# Fitting a nanobody to the loops of a head-to-tail stopper

The surface covered by this nanobody is made mostly of loops, where hydrophobic side chains and exposed backbone lie close to charged residues. It belongs to the head-to-tail stopper of an unclassified Caudoviricetes virus. All structures and binding effects described here come from computation, and none is an experimental measurement.

Target sequence: MLTSTTTRERIELVPGVPQLDSYGEPTTSHIFDPSRASRITRAKLARPSSSLREVEGFTLADNEAVLIVLRRFRPEGPYRIRADGVIWEPVSDPIVRQSLASGILTAVKLQTTPARPA

Starting nanobody: DVQLQASGGGSVQAGGSLRLSCVASQNLDSFYYLGWYRQVPGSQRERVALIDDDKTYYAGSVEGRFTISRDNAKNSIYLQMNNLKPEDSAVYYCRAIGSKSYWGQGTQVTVSS

Backbone model:
């Protein structure tokens, strides 16, 4: 059983909308449009503590976290994660794990840096 | 996988009209941009018209003469082309841009003077 507070945590996928050039061709630049955000169900955000720096095989700095989703989770294209009023950037590929006891989960290392207020 | 089926091309005299249609295999709201492009042999494919939610964009050469529209219930995109000119002759392609870009097979428009 996931002991996460998923019913109380609002974790959202903010998709990257490709910007188009003057010829109407998609570029590598993306705008992350909050109006297109959608809730990620069965998800939790795991942050490091003073006594626990390793989560799901990632060693986490203070500006890092792990998104854990209790299913396969592989967004197509660039995205951001909005949680607790903070925008997180994924800095790892999704890692899908499979166990008999807990079923499938996906872990993604997230980071928030220069955009985070001091 | 997304499929787009374009139709409605043909031959017409200058000053005439044609309406192109494009049917998508899935709901249009799953895309960020929908549009029509055209290509003459030996040239780059150019954007003719694009729709982004409620906002439309047109190439300067077609503005005022062409109108892009969508019908979400029919998963369809349209291009109404009025006052056609010989320089509008091309293969017209519909396109849907989401996380990936998808193209229709094209439909020939030929405008005789």
């Amino acid at each position: 059983m996931l002991t996460s507070t998923t019913t109380r945590e609002r974790i959202e996928l903010v998709p990257g909308v490709p910007q188009l050039d003057s010829y109407g061709e998609p570029t590598t630049s993306h705008i992350f449009d909050p109006s297109r955000a959608s809730r990620i169900t069965r998800a939790k955000l795991a942050r490091p503590s003073s006594s626990l720096r390793e989560v799901e095989g990632f060693t986490l700095a203070d500006n890092e976290a792990v998104l854990i989703v209790l299913r396969r989770f592989r967004p197509e294209g660039p995205y951001r994660i909005r949680a607790d009023g903070v925008i997180w950037e994924p800095v790892s590929d999704p890692i899908v794990r499979q166990s008999l006891a807990s079923g499938i989960l996906t872990a993604v290392k997230l980071q928030t840096t220069p955009a985070r207020p001091a | 996988d997304v499929q787009l089926q374009a139709s409605g091309g043909g031959s017409v005299q200058a000053g005439g009209s044609l309406r192109l249609s494009c049917v998508a295999s899935q709901n249009l709201d799953s895309f960020y941009y929908l549009g029509w492009y055209r290509q003459v042999p030996g040239s780059q494919r150019e954007r003719v018209a694009l729709i982004d939610d409620d906002k439309t964009y047109y190439a300067g050469s077609v503005e005022g003469r062409f109108t892009i529209s969508r019908d979400n219930a029919k998963n369809s995109i349209y291009l109404q082309m009025n006052n056609l000119k010989p320089e509008d002759s091309a293969v017209y392609y519909c396109r849907a841009i989401g996380s990936k870009s998808y193209w229709g097979q094209g439909t020939q428009v030929t405008v005789s003077s």

Residues are numbered sequentially along each chain, with no antibody numbering scheme. At the start, binder Y32 and Y33 in CDR1 cover target V17, P18 and L20. Target R36 touches binder Y32 and forms a salt bridge with D53 in CDR2. Framework residues Y37 and R47 meet target G24, while in CDR3, R95 engages target G24 and E25, and S99 reaches target E76.

Each design is made from, and compared with, the reference: the best design so far, initially the starting nanobody. Mutations always refer to the binder.

## Design 1: Y32→P and L50→Y

Combining Y32→P in CDR1 with L50→Y in CDR2 is predicted to diminish binding sharply. Y32 lies against target V17, P18 and R36, whereas L50 only grazes target L20. The variant has no reliable docking arrangement. Proline removes a broad ring and constrains the backbone, and tyrosine adds bulk, so either could be responsible.

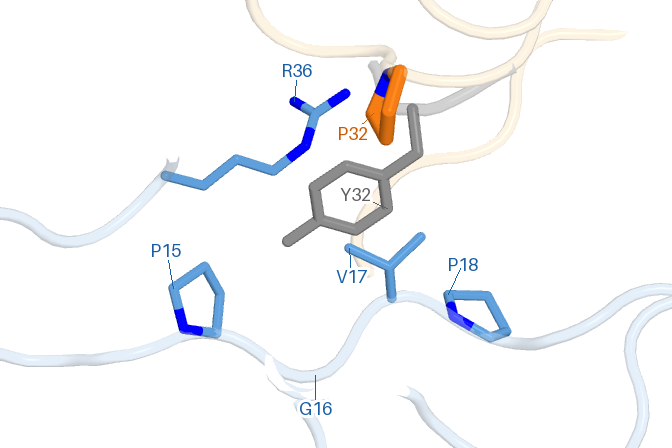
Y32→P overlaid on the reference pose, with the old side chain gray, the new one orange and target residues, including V17, P18 and R36, blue. Dashes in these pictures mark polar contacts in a single prediction; only those that persist from model to model count as bonds in the text.

## Design 2: Y33→H

With Y33→H alone, predicted binding is greatly reduced. Tyrosine contacts target V17 and L20 and hydrogen-bonds to the P18 backbone, but the histidine variant cannot be placed with confidence. Although histidine is aromatic and can donate a hydrogen bond, it may be too short and polar for this hydrophobic patch.

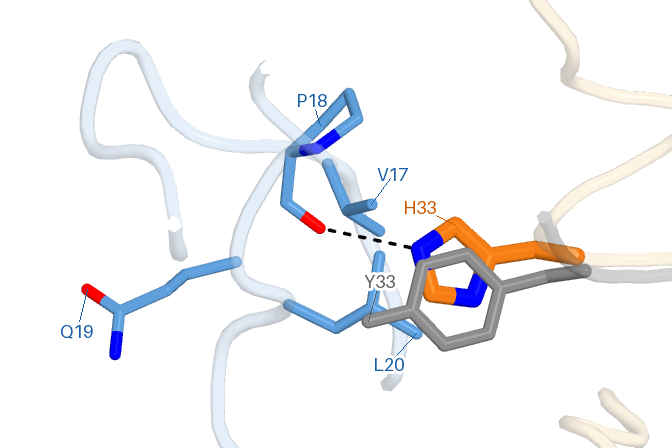
Y33→H with target V17, P18, Q19 and L20.

## Design 3: Y32→M and S99→T

The pair Y32→M and S99→T is computed to be strongly unfavorable. Methionine replaces the flat ring against target V17, P18 and R36 with a flexible chain. Threonine keeps a hydroxyl where serine hydrogen-bonds to target E76, but adds a branch. No dependable complex emerges, and the two effects cannot be separated.

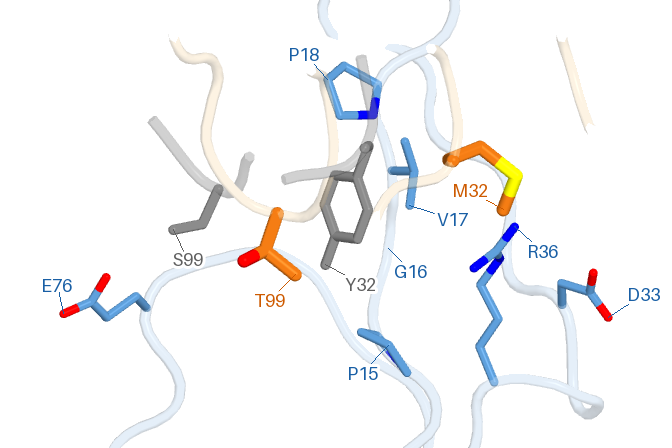
Y32→M and S99→T with target V17, P18, R36 and E76.

## Design 4: Y32→F and S99→D

Predicted binding falls steeply with Y32→F and S99→D, and the binding mode becomes uncertain. Phenylalanine preserves the ring that meets target V17, P18 and R36. Aspartate, however, puts a negative charge where serine bonds to the acidic target E76, making repulsion a plausible cause.

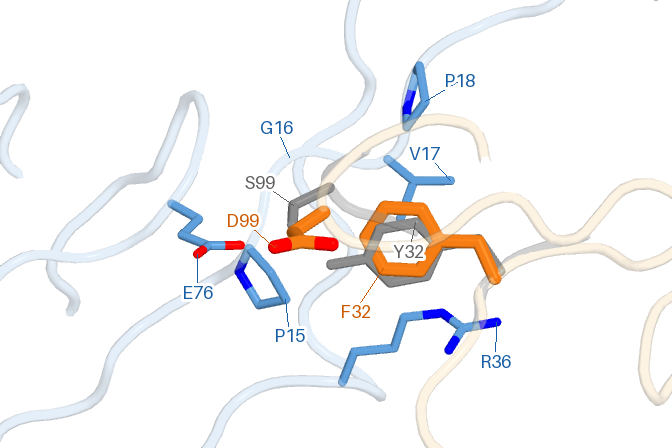
Y32→F and S99→D overlaid on the reference pose, with target V17, P18, R36 and E76.

## Design 5: Y32→F and S99→Y

Y32→F together with S99→Y is predicted to boost binding, and this design becomes the reference. F32 retains the contacts with target V17, P18 and R36, adds P15, and makes a backbone hydrogen bond to R36. Y99 gives up serine's hydrogen bond to target E76 but lies along E76, G77 and P78, bonding to the P78 backbone.

Designs 4 and 5 differ only at position 99, so tyrosine is clearly preferred to aspartate there. How the gain over the start divides between the two mutations remains open.

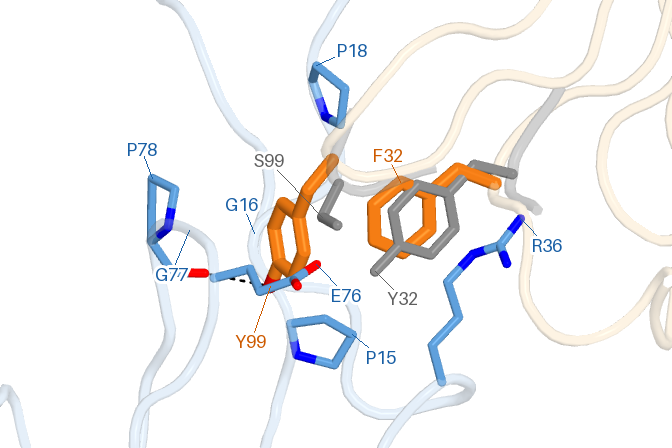
Y32→F and S99→Y with target P15, P18, R36, E76, G77 and P78.

## Design 6: D52→E

After D52→E in CDR2, predicted binding is essentially unchanged. D52 forms a salt bridge with target R36 in the reference, whereas the longer glutamate finds no lasting partner. Binder L50 meanwhile gains contact with target L20, which may offset the loss. The mutation is not carried forward.

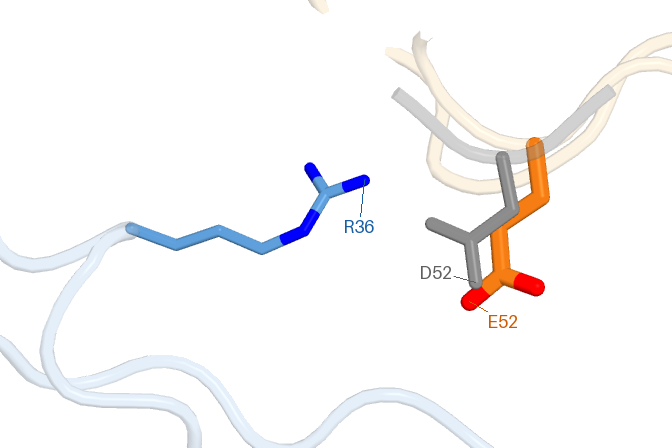
D52→E with target R36.

## Design 7: Y33→W

Y33→W is computed to be unfavorable. Tryptophan keeps the hydrogen bond to the target P18 backbone and the contact with L20, but loses tyrosine's close fit against V17 and P18. The larger ring apparently sits less well in these surroundings, and the reference keeps Y33.

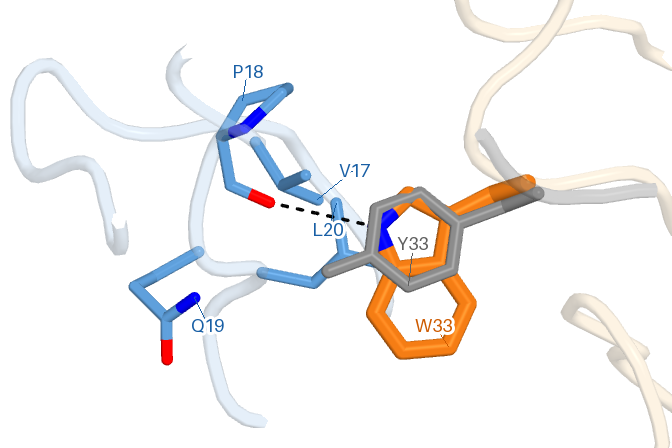
Y33→W with target V17, P18, Q19 and L20.

## Design 8: Y33→I and Y99→H

When Y33→I is paired with Y99→H, predicted binding is much reduced, and no trustworthy pose is found. Isoleucine is hydrophobic, but its side chain cannot hydrogen-bond to target P18. Histidine offers less surface than tyrosine to target E76, G77 and P78. Either loss could matter.

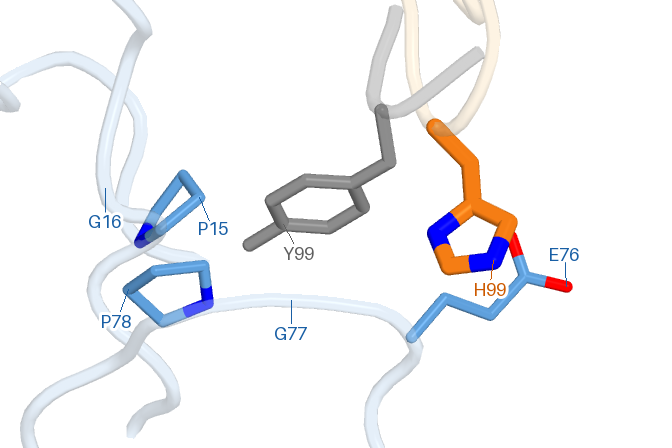
Y99→H overlaid on the reference pose, with target E76, G77 and P78.

## Design 9: G98→Q and Y99→S

The CDR3 mutations G98→Q and Y99→S are predicted to diminish binding markedly. G98 only brushes target P18, and glutamine there may crowd the interface or restrict the loop. Returning to serine also removes the ring spanning target E76 to P78. With no convincing complex to inspect, both explanations remain possible.

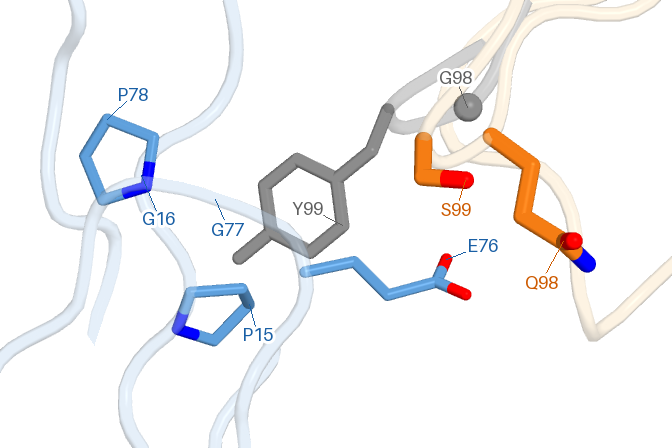
G98→Q and Y99→S overlaid on the reference pose, with target E76, G77 and P78.

## Design 10: F32→G and Y33→F

F32→G with Y33→F is computed to be highly unfavorable, leaving the nanobody's placement unresolved. Glycine strips away the side chain covering target P15, V17, P18 and R36. Phenylalanine lacks the hydroxyl that probably bonds to the target P18 backbone, but this pairing cannot reveal what that hydroxyl alone is worth.

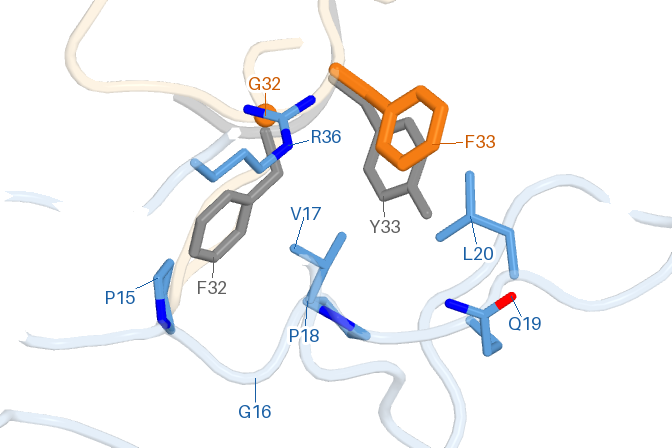
F32→G and Y33→F overlaid on the reference pose, with target P15, V17, P18, L20 and R36.

## Design 11: D53→G

Predicted binding is improved by D53→G in CDR2, which joins the reference. D53 has already lost its starting salt bridge and only skims target R36, as does the glycine that replaces it. The contacts therefore do not explain the gain. Greater loop freedom or removal of an underused charge might contribute.

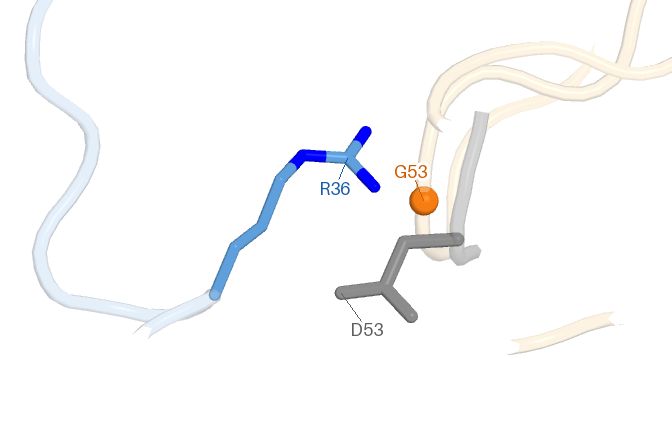
D53→G with target R36.

## Design 12: F32→Y

Restoring tyrosine through F32→Y is predicted to diminish binding. Both rings contact target P15, V17, P18 and R36, and the backbone hydrogen bond to R36 persists. Elsewhere, binder Y99 loses its hydrogen bond to target P78, so the added hydroxyl may shift the fit. This single mutation shows that phenylalanine is preferred in this background, and F32 stays.

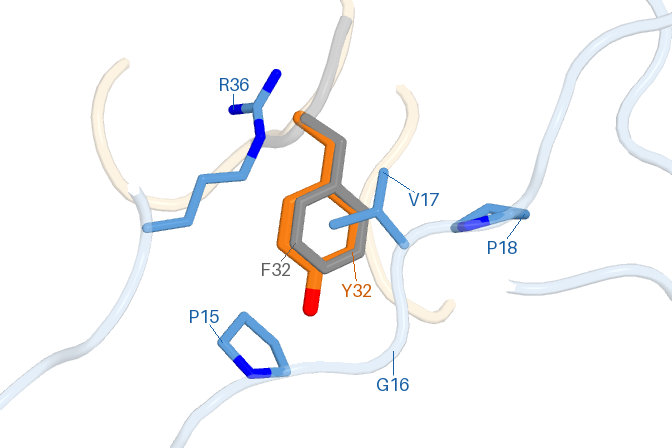
F32→Y with target P15, V17, P18 and R36.

## Design 13: Y33→N

Y33→N brings a large drop in predicted binding. Asparagine loses tyrosine's contacts with target V17, P18 and L20, including the hydrogen bond, and merely grazes R36. Binder I97 now touches target L20, without making up the difference. As with histidine, a smaller polar side chain seems unable to cover this patch.

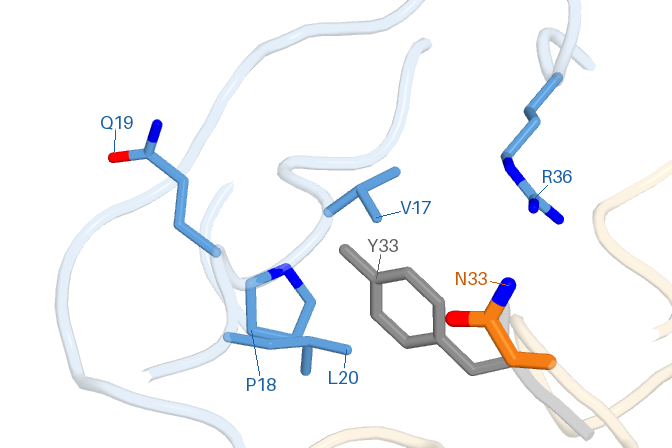
Y33→N with target V17, P18, L20 and R36.

## Design 14: Y33→L and Y99→L

Introducing Y33→L and Y99→L is computed to be very unfavorable, and the complex is no longer well defined. Leucine remains hydrophobic, but offers neither a flat ring nor a side-chain hydrogen bond. Those features may matter around target V17 to L20, around target E76 to P78, or at both sites.

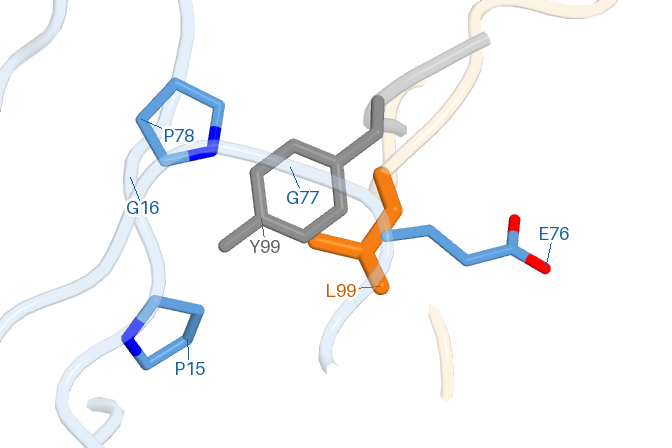
Y99→L with target E76, G77 and P78.

## Design 15: Y33→W and D52→E

With Y33→W and D52→E together, predicted binding is improved, giving a new reference. W33 contacts target V17 and L20 and keeps the P18 backbone hydrogen bond, though not tyrosine's close packing against P18. E52 preserves the salt bridge to target R36 and adds contact with V17, despite approaching the like-charged target D33. Binder Y37 settles against target G24, while Y99 loses both its packing and its hydrogen bond with target P78.

Neither mutation improves predicted binding alone in designs 6 and 7. They may accommodate each other around target V17, but those designs also retain D53, so G53 could be part of the explanation.

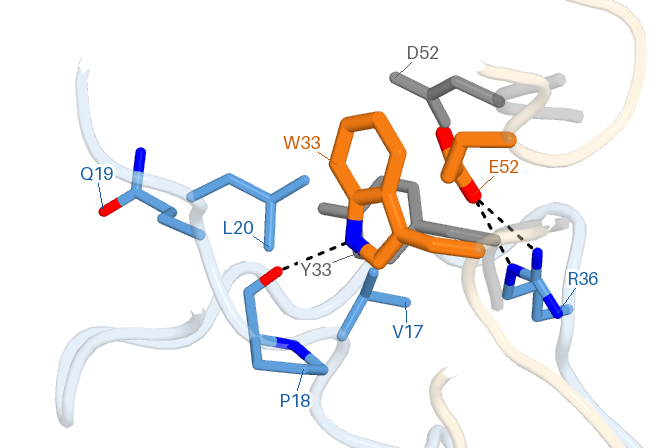
Y33→W and D52→E with target V17, P18, L20 and R36.

## Design 16: F32→W and I97→V

Predicted binding is severely reduced by F32→W combined with I97→V in CDR3. Tryptophan may be too large for phenylalanine's place against target P15, V17, P18 and R36, while valine shortens the side chain resting on target P26. No credible pose is available to distinguish crowding from lost contact.

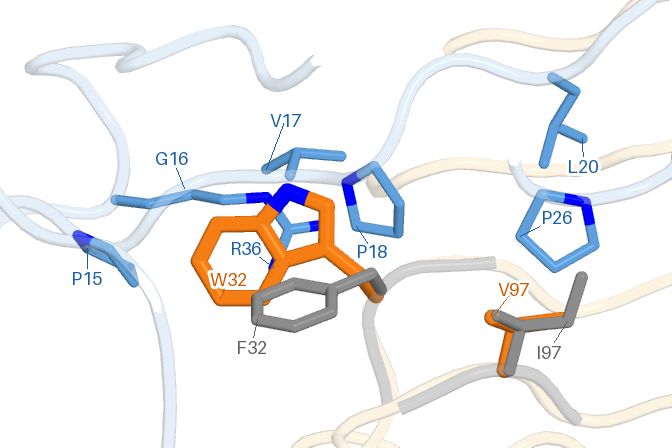
F32→W and I97→V overlaid on the reference pose, with target P15, V17, P18, P26 and R36.

## Design 17: G53→N

G53→N leaves predicted binding about the same. Glycine makes only marginal contact with target R36, whereas asparagine hydrogen-bonds to target S35. An exposed hydrogen bond often gains little because it replaces bonds to water, which may be the case here. The reference retains G53.

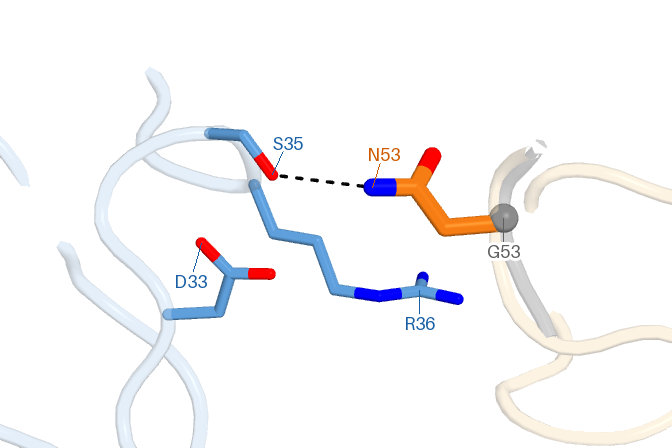
G53→N with target D33, S35 and R36.

## Design 18: I97→T and Y99→G

Together, I97→T and Y99→G are predicted to diminish binding substantially. Threonine puts a smaller, polar group where isoleucine meets target P26, and glycine removes the ring beside target E76 and G77. The variant has no reliable placement, plausibly because CDR3 loses surface at both positions.

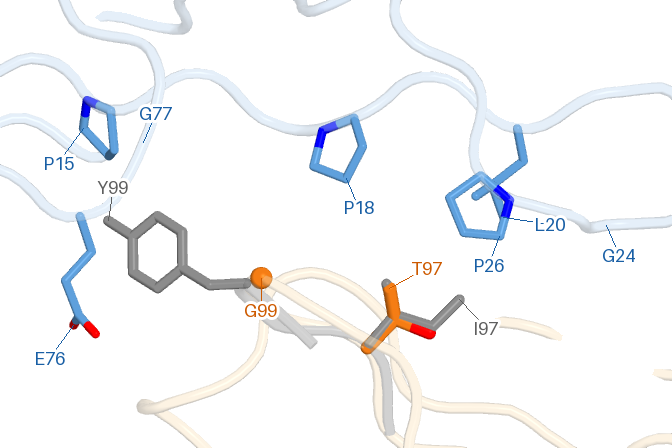
I97→T and Y99→G overlaid on the reference pose, with target P26, E76 and G77.

## What this target wants from a binder

Design 15 is the best overall, carrying Y32→F, Y33→W, D52→E, D53→G and S99→Y. Its predicted binding is greatly improved over the start, although its modelled interface is only moderately confident.

Final nanobody: DVQLQASGGGSVQAGGSLRLSCVASQNLDSFFWLGWYRQVPGSQRERVALIEGDKTYYAGSVEGRFTISRDNAKNSIYLQMNNLKPEDSAVYYCRAIGYKSYWGQGTQVTVSS

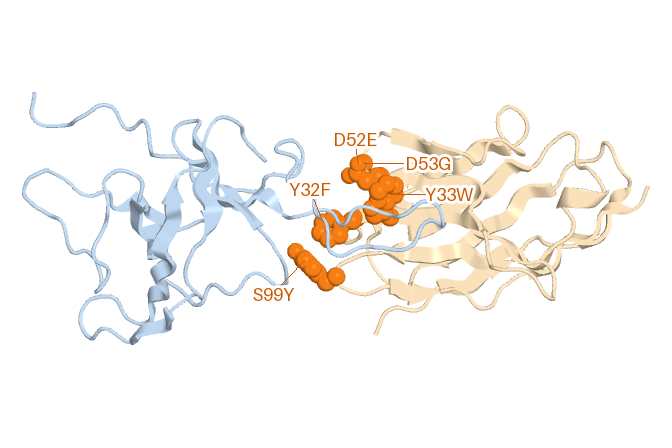
The final complex, with the target pale blue, the binder pale orange and side chains that differ from the start shown as orange spheres.

The predictions favor aromatic residues at binder positions 32 and 33, covering the target from P15 to L20. Phenylalanine is preferred to tyrosine at 32. Position 33 appears to need a large ring that can hydrogen-bond to the target P18 backbone: tyrosine, or tryptophan when accompanied by E52 and G53.

In CDR2, they favor an acidic residue at 52 facing target R36, and glycine or neutral asparagine at 53. In CDR3, they favor tyrosine at 99 beside target E76 and G77. Hydrophobic I97 rests on target P26, though it is only ever mutated alongside another residue.

The remaining modelled contacts come from positions never varied. Binder Y37 and R95 hydrogen-bond to the target G24 backbone, R95 forms a salt bridge with target E25, and binder R47 and Q44 lie against target G24 and Y23, respectively.

The predictions argue most directly against smaller polar residues at 33 and against aspartate at 99. Every design lacking a phenyl-type ring at 32, or replacing an established Y99, also fares poorly, although each carries a second mutation. On this surface, the predictions favor keeping the aromatic contacts intact and judging each mutation together with its neighbors.